# Designing a minibinder against a DUF2835 protein

The target is a DUF2835 domain-containing protein from Gammaproteobacteria.

Target sequence (possibly a single domain of the protein): MNEIIVDLRISSDEYLKLYQGVARVVSVRARDGRRVQFPASILQPWVSREGIRGCFRIRFNDAGKLQDIQRLG

Starting minibinder: GKKYPPYMSESAEMYDRIADEYFAEARTKEDMLEAFKAYRKFLLENGADKDKDGRIAINFATAMIERLEELIEKEANQ

All structures and changes in binding described here are computed predictions, and none has been checked by experiment.

## 1. E70D

Glu70, on the binder's third helix, forms a salt bridge with target Arg49. Shortening it to aspartate leaves predicted binding about the same, so the starting design remains the reference, the best design so far. The mutant cannot be placed reliably on the target, which leaves the fate of the bridge unknown.

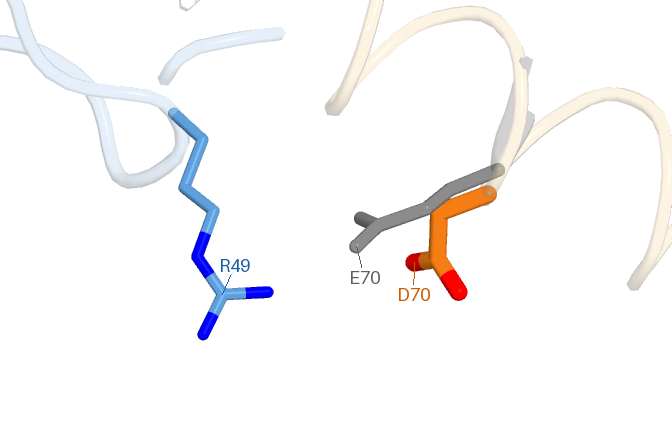
E70D beside target Arg49, with the old side chain in gray, the new one in orange and the target in blue. These views use one predicted model apiece and draw its polar contacts as dashes; the text follows the consensus of the predictions, so the two can differ.

## 2. F60W+R67I

On helix 3, binder Phe60 lies against target Tyr15, Tyr19, Gln44 and Val47. Binder Arg67 touches and hydrogen-bonds to target Ser12 and pairs with Asp13. Together the substitutions bring a predicted gain, and this mutant becomes the reference.

Trp60 still meets target Tyr19, Gln44 and Val47 and now hydrogen-bonds to Tyr15, while Ile67 rests against target Ser12 and Arg49. An unfavorable approach between binder Lys2 and target Arg24 also disappears, along with some packing elsewhere. The indole's larger surface and NH donor may outweigh the lost salt bridge, but neither substitution can be credited alone.

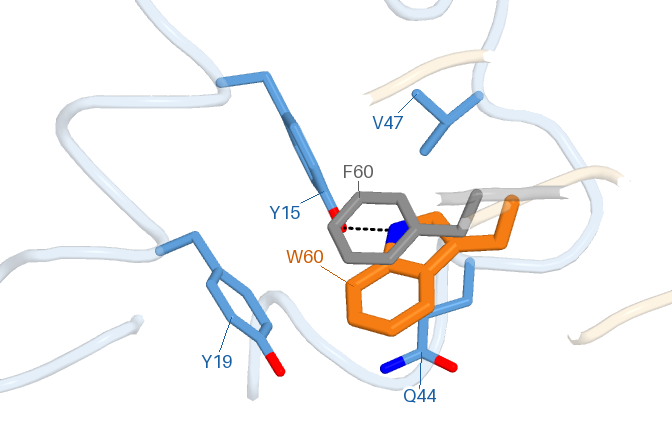
F60W among target Tyr15, Tyr19, Gln44 and Val47.

## 3. M64L

Binder Met64, one turn along from Trp60, contacts target Tyr15. Leucine is predicted to be tolerated, with no advantage, and the reference stands. It touches both Tyr15 and Leu16 of the target, so either nonpolar side chain seems to fill this space adequately.

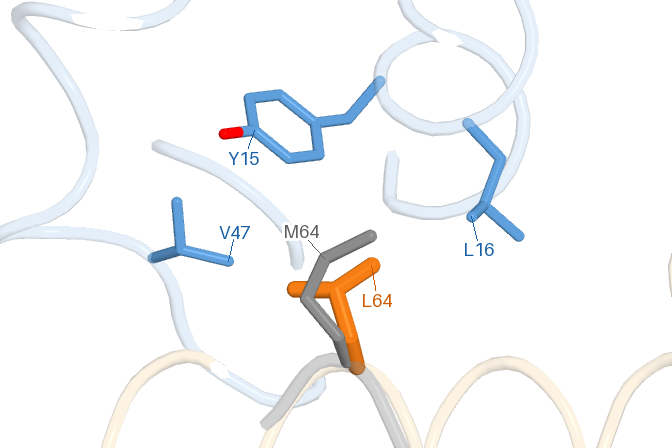
M64L near target Tyr15, Leu16 and Val47.

## 4. Y7H

Tyr7, in the binder's N-terminal loop, lies along target Leu66, Gln67, Asp68 and Ile69. Histidine makes little difference to modelled binding and is not kept. It retains those neighbors and adds target Ile42, while binder Lys2 again approaches the positive charge of target Arg24. These changes may cancel, or both may be minor.

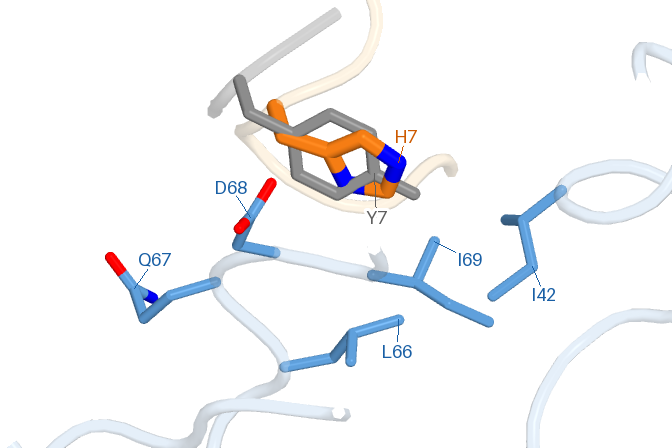
Y7H with target Ile42 and the stretch from Leu66 to Ile69.

## 5. E66K

This substitution reverses the charge of binder Glu66, which leans on target Arg49 from helix 3. Predicted binding is essentially unchanged, and the reference keeps glutamate. Lys66 puts a positive charge near the arginine, and binder Met32 loses touch with target Leu16. Repulsion might be softened by solvent and by the flexibility of both charged side chains.

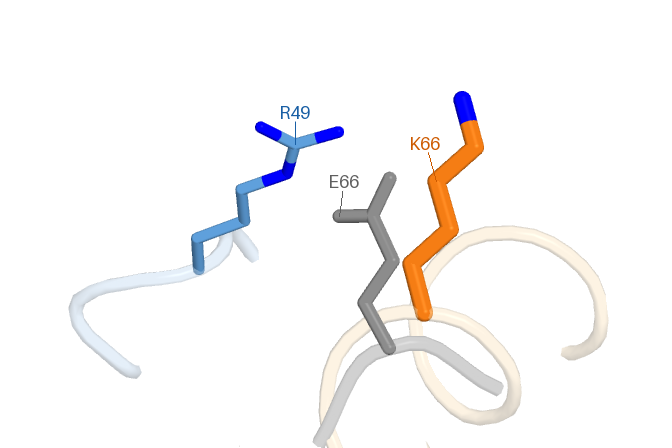
E66K next to target Arg49.

## 6. A63G+I67V

Both substitutions trim helix 3, where binder Ala63 meets target Val47 and Ser48, and binder Ile67 meets target Ser12 and Arg49. The result is a large predicted loss, and the pair is dropped.

No dependable model of the complex emerges. Smaller side chains could leave gaps, and both replacements favor helices less than the originals do, but their separate effects cannot be told apart.

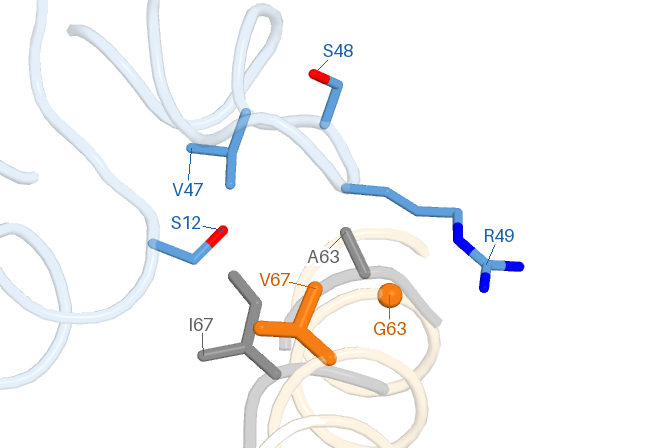
A63G+I67V with target Ser12, Val47, Ser48 and Arg49.

## 7. F23I+M32T

Phe23 on binder helix 1 contacts target Tyr19, and Met32 on binder helix 2 contacts target Leu16 and Gln20. The pair is expected neither to help nor to hurt, so the reference stays.

Ile23 only grazes target Tyr19, as Thr32 does target Gln20. The binder also shifts, and its Tyr7 leaves target Gln67 and Asp68. The contacts do not explain why so much lost packing is tolerated.

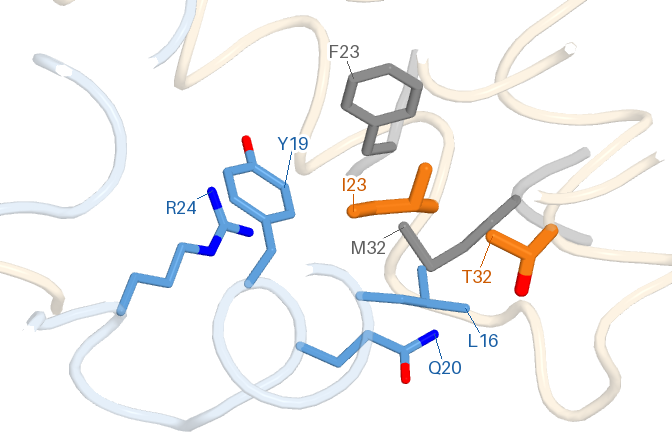
F23I+M32T with target Leu16, Tyr19, Gln20 and Arg24.

## 8. P6T+I56E

Binder Pro6, in the loop, brushes target Leu66 and Gln67, while Ile56 on binder helix 3 sits against target Pro45. The mutant is predicted to bind about as well as the reference and is not adopted. Neither new residue holds a lasting contact, and binder Tyr7 again loses target Gln67 and Asp68. These contacts probably contribute little in this background.

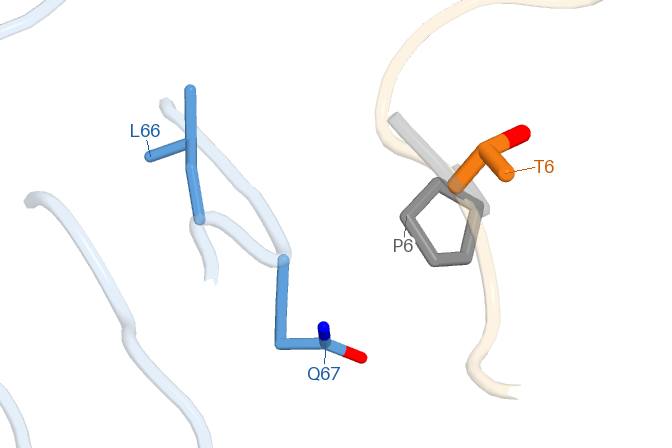
P6T near target Leu66 and Gln67.

## 9. K29T

Lys29 on binder helix 2 rests against target Leu16. Threonine is predicted to be neutral, leaving the reference in place. The shorter residue no longer engages the target consistently, and binder Met32 also parts from target Leu16, which suggests that this packing is dispensable.

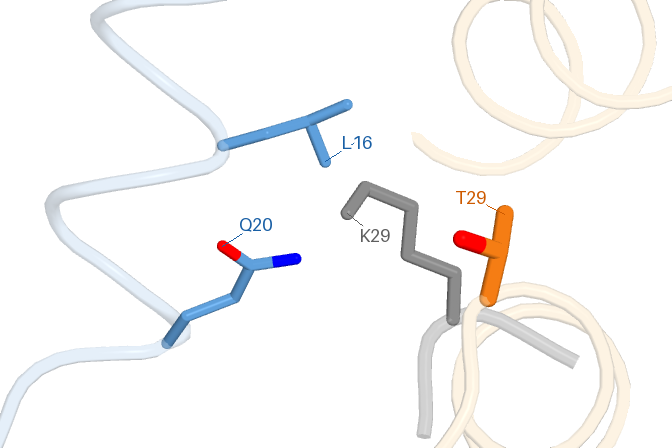
K29T near target Leu16 and Gln20.

## 10. W60Q

Binder Trp60 hydrogen-bonds to target Tyr15 and nestles among Tyr19, Gln44 and Val47. Glutamine is predicted to be severely damaging, so tryptophan stays. The mutant's position on the target is uncertain. An amide can still donate a hydrogen bond, but it presumably cannot replace the broad face of the indole.

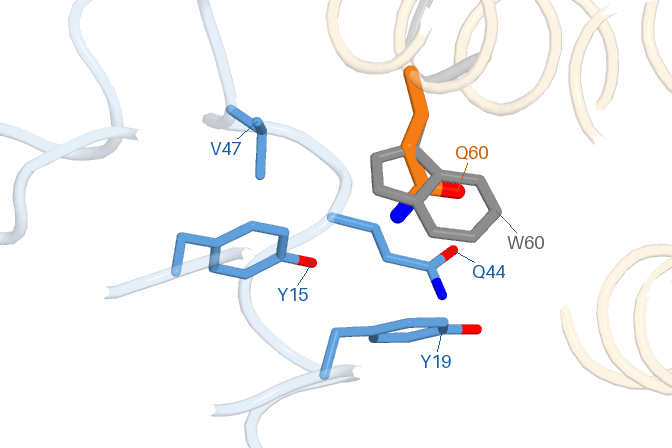
W60Q laid onto the reference pose, with target Tyr15, Tyr19, Gln44 and Val47.

## 11. W60T

Threonine now replaces the same tryptophan in the target's Tyr15, Tyr19, Gln44 and Val47 patch. This is expected to hurt binding greatly, and the reference is retained. Again there is no trustworthy bound arrangement. A short, beta-branched residue is probably too small to span the patch, and it is also a poor helix former.

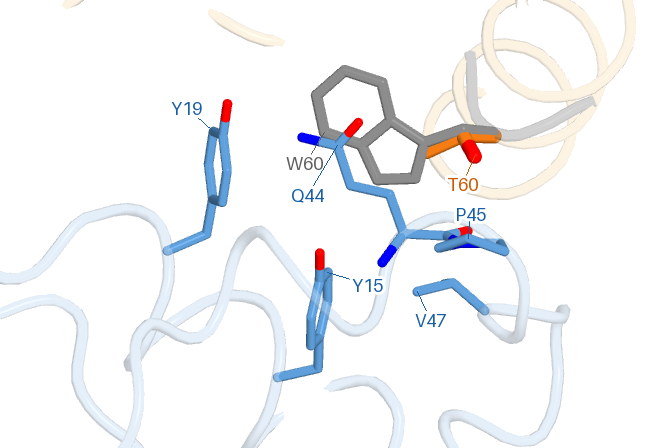
W60T laid onto the reference pose, with target Tyr15, Tyr19, Gln44, Pro45 and Val47.

## 12. R27K

Binder Arg27, in the loop between helices 1 and 2, has no persistent partner on the target in the reference. Lysine brings no appreciable predicted change and is not carried forward. It finds no partner either, as might be expected for a swap that preserves the charge of an unengaged residue.

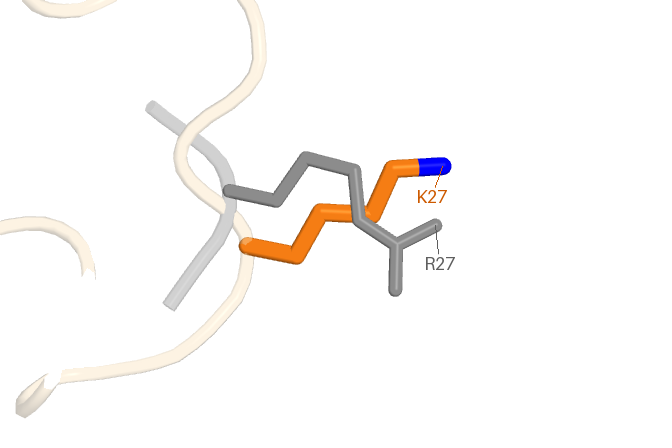
R27K, with no target residue close enough to be drawn.

## 13. M8L

Met8, in the binder's N-terminal loop, makes no stable contact with the target. With leucine the modelled interface improves, and this mutant is the new reference.

Leu8 settles against target Leu66 and Gln67. The binder shifts, and its Tyr7 gives up close packing with target Leu66, Gln67 and Asp68. Leucine, less flexible than methionine, appears to take over as the loop's hydrophobic anchor.

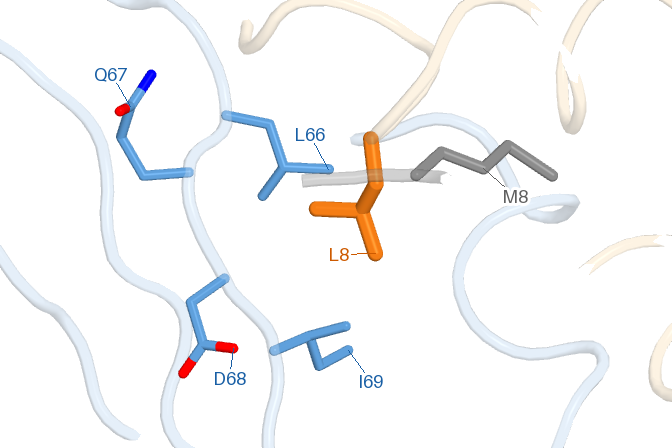
M8L alongside target Leu66, Gln67, Asp68 and Ile69.

## 14. L8E

Glutamate replaces binder Leu8, which lies on target Leu66 and Gln67. The substitution is predicted to diminish binding, so leucine remains.

Glu8 makes only glancing contact with target Lys65. Binder Tyr7 returns to target Leu66, and binder Ile67 loses target Arg49. A carboxylate is costly to bury against a leucine, which probably explains why the residue abandons that site.

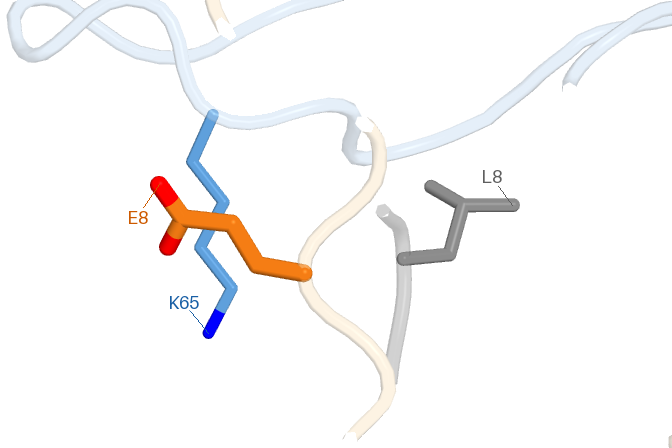
L8E near target Lys65, with the reference binder laid onto the new pose.

## 15. W60S

In the current reference, binder Trp60 keeps its hydrogen bond to target Tyr15 and its packing with Tyr19, Gln44 and Val47. With serine the modelled interface deteriorates sharply, and the mutant is discarded.

Of those partners, Ser60 retains only Gln44. Binder Asp16 loses its hydrogen bond to that same glutamine, although binder Arg27 gains a backbone hydrogen bond with target Gln20. As with glutamine and threonine, the likely problem is the missing aromatic surface.

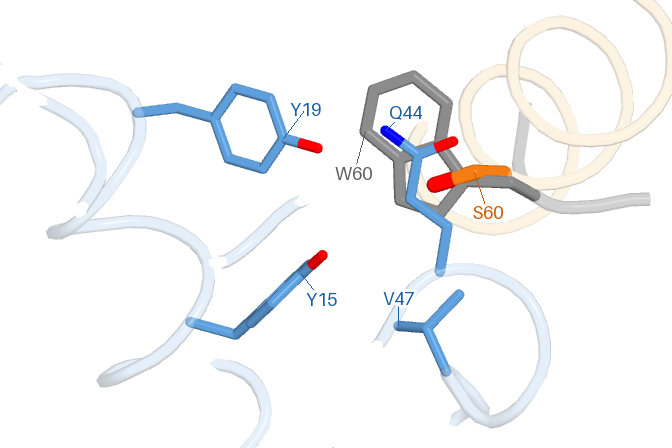
W60S among target Tyr15, Tyr19, Gln44 and Val47.

## 16. K2P+Y7H

In the binder's loop, Lys2 has no regular contact, and Tyr7 now just skims target Ser41 and Leu66. Predicted binding stays about level with the reference, which is kept.

Pro2 meets target Val36. His7 lies against target Gly64 and Lys65, hydrogen-bonds to their backbone, and forms main-chain hydrogen bonds with target Gly64 and Leu66. The cost of ordering and desolvating the loop may offset these additions, but the contacts alone do not account for the result.

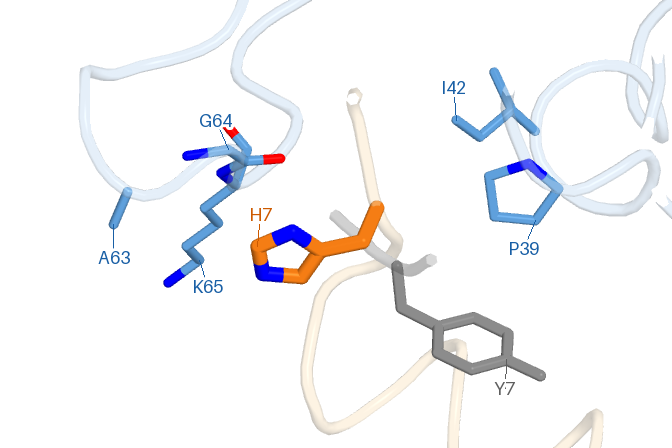
Y7H with target Pro39, Ile42, Ala63, Gly64 and Lys65, with the reference binder laid onto the new pose.

## 17. I67T

Binder Ile67 fits against target Ser12, Ser48 and Arg49. Threonine gives a predicted loss, and isoleucine is retained. Thr67 reaches the same neighbors only marginally. Although they are polar, the site seems to reward a side chain large enough to fill it more than one that offers a hydroxyl.

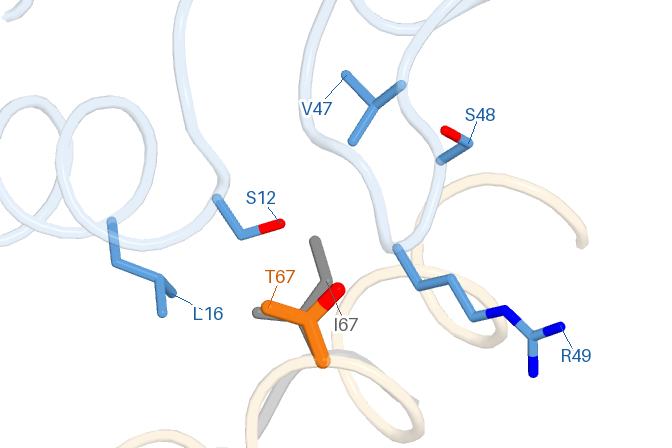
I67T with target Ser12, Leu16, Val47, Ser48 and Arg49.

## 18. E70D

Binder Glu70 is only in marginal contact with target Arg49 in the current reference. Aspartate is predicted to be advantageous, and the mutant becomes the reference.

Asp70 forms a salt bridge with that arginine, and binder Ala63 gains contact with target Ser48. The same substitution is neutral in mutant 1, where glutamate already makes the bridge. The intervening substitutions may have positioned the helix so that the shorter acid fits better.

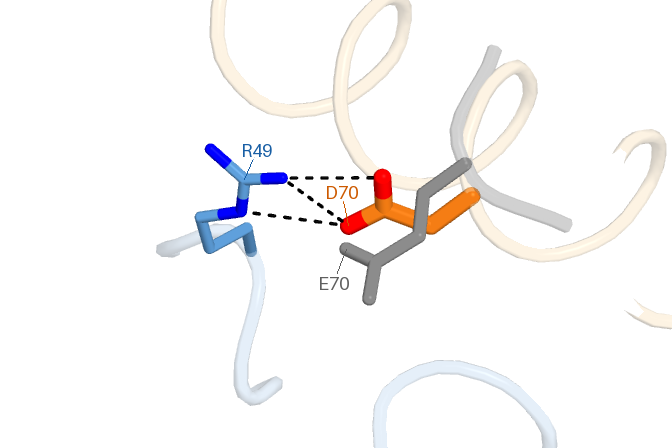
E70D facing target Arg49.

## 19. F23M

Binder Phe23 on helix 1, once against target Tyr19, has no sustained contact in this reference. Methionine is predicted to boost binding greatly and is carried forward.

Met23 itself only brushes target Tyr19, but binder Met64 now lies against that tyrosine, and binder Glu66 against target Arg49. A flexible, unbranched side chain may let the helices seat better, though such light direct contact does not explain the size of the gain. Isoleucine shows no such benefit in mutant 7, albeit with M32T and in an earlier background.

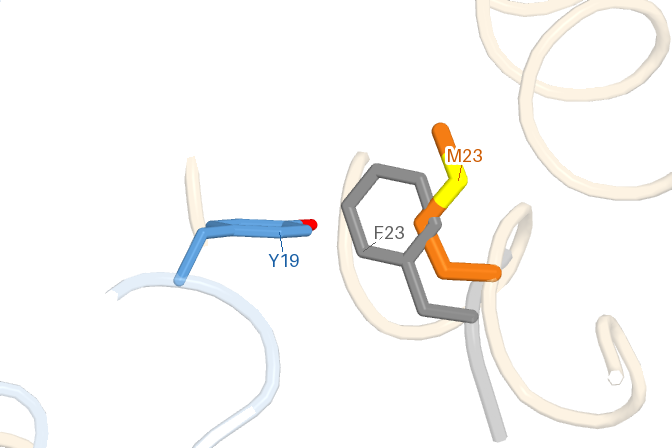
F23M beside target Tyr19.

## The resulting design

Mutant 19 is the best design overall and carries M8L+F23M+F60W+R67I+E70D. It shows a large predicted gain over the start, and its interface is modelled with confidence.

Final sequence: GKKYPPYLSESAEMYDRIADEYMAEARTKEDMLEAFKAYRKFLLENGADKDKDGRIAINWATAMIEILEDLIEKEANQ

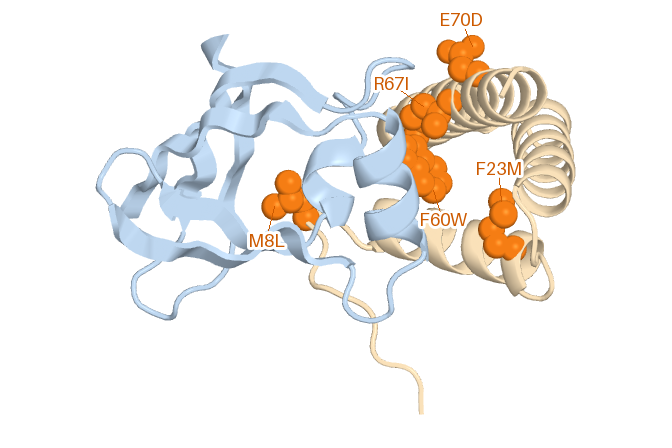
The whole final complex, with the target in pale blue, the binder in pale orange and side chains that differ from the start as orange spheres.

## What this target wants from a binder

The predictions favor an interface carried by binder helix 3, with a large aromatic residue at position 60. Tryptophan there covers target Tyr19, Gln44 and Val47 and hydrogen-bonds to Tyr15. Further along the helix, they favor isoleucine at 67, against target Ser12, Ser48 and Arg49, and accept either methionine or leucine at 64. Aspartate at 70 pairs with target Arg49, although its advantage depends on the rest of the design.

Outside that helix, the models prefer leucine at binder position 8, against target Leu66 and Gln67, and methionine at binder position 23, whose effect may be indirect. The substitutions tried at binder positions 2, 6, 7, 27, 29, 32, 56 and 66, several only in pairs, change predicted binding little even when contacts come or go.

The predictions argue against smaller polar residues at binder position 60, threonine at 67, glutamate at 8, and trimming Ala63 and Ile67 together.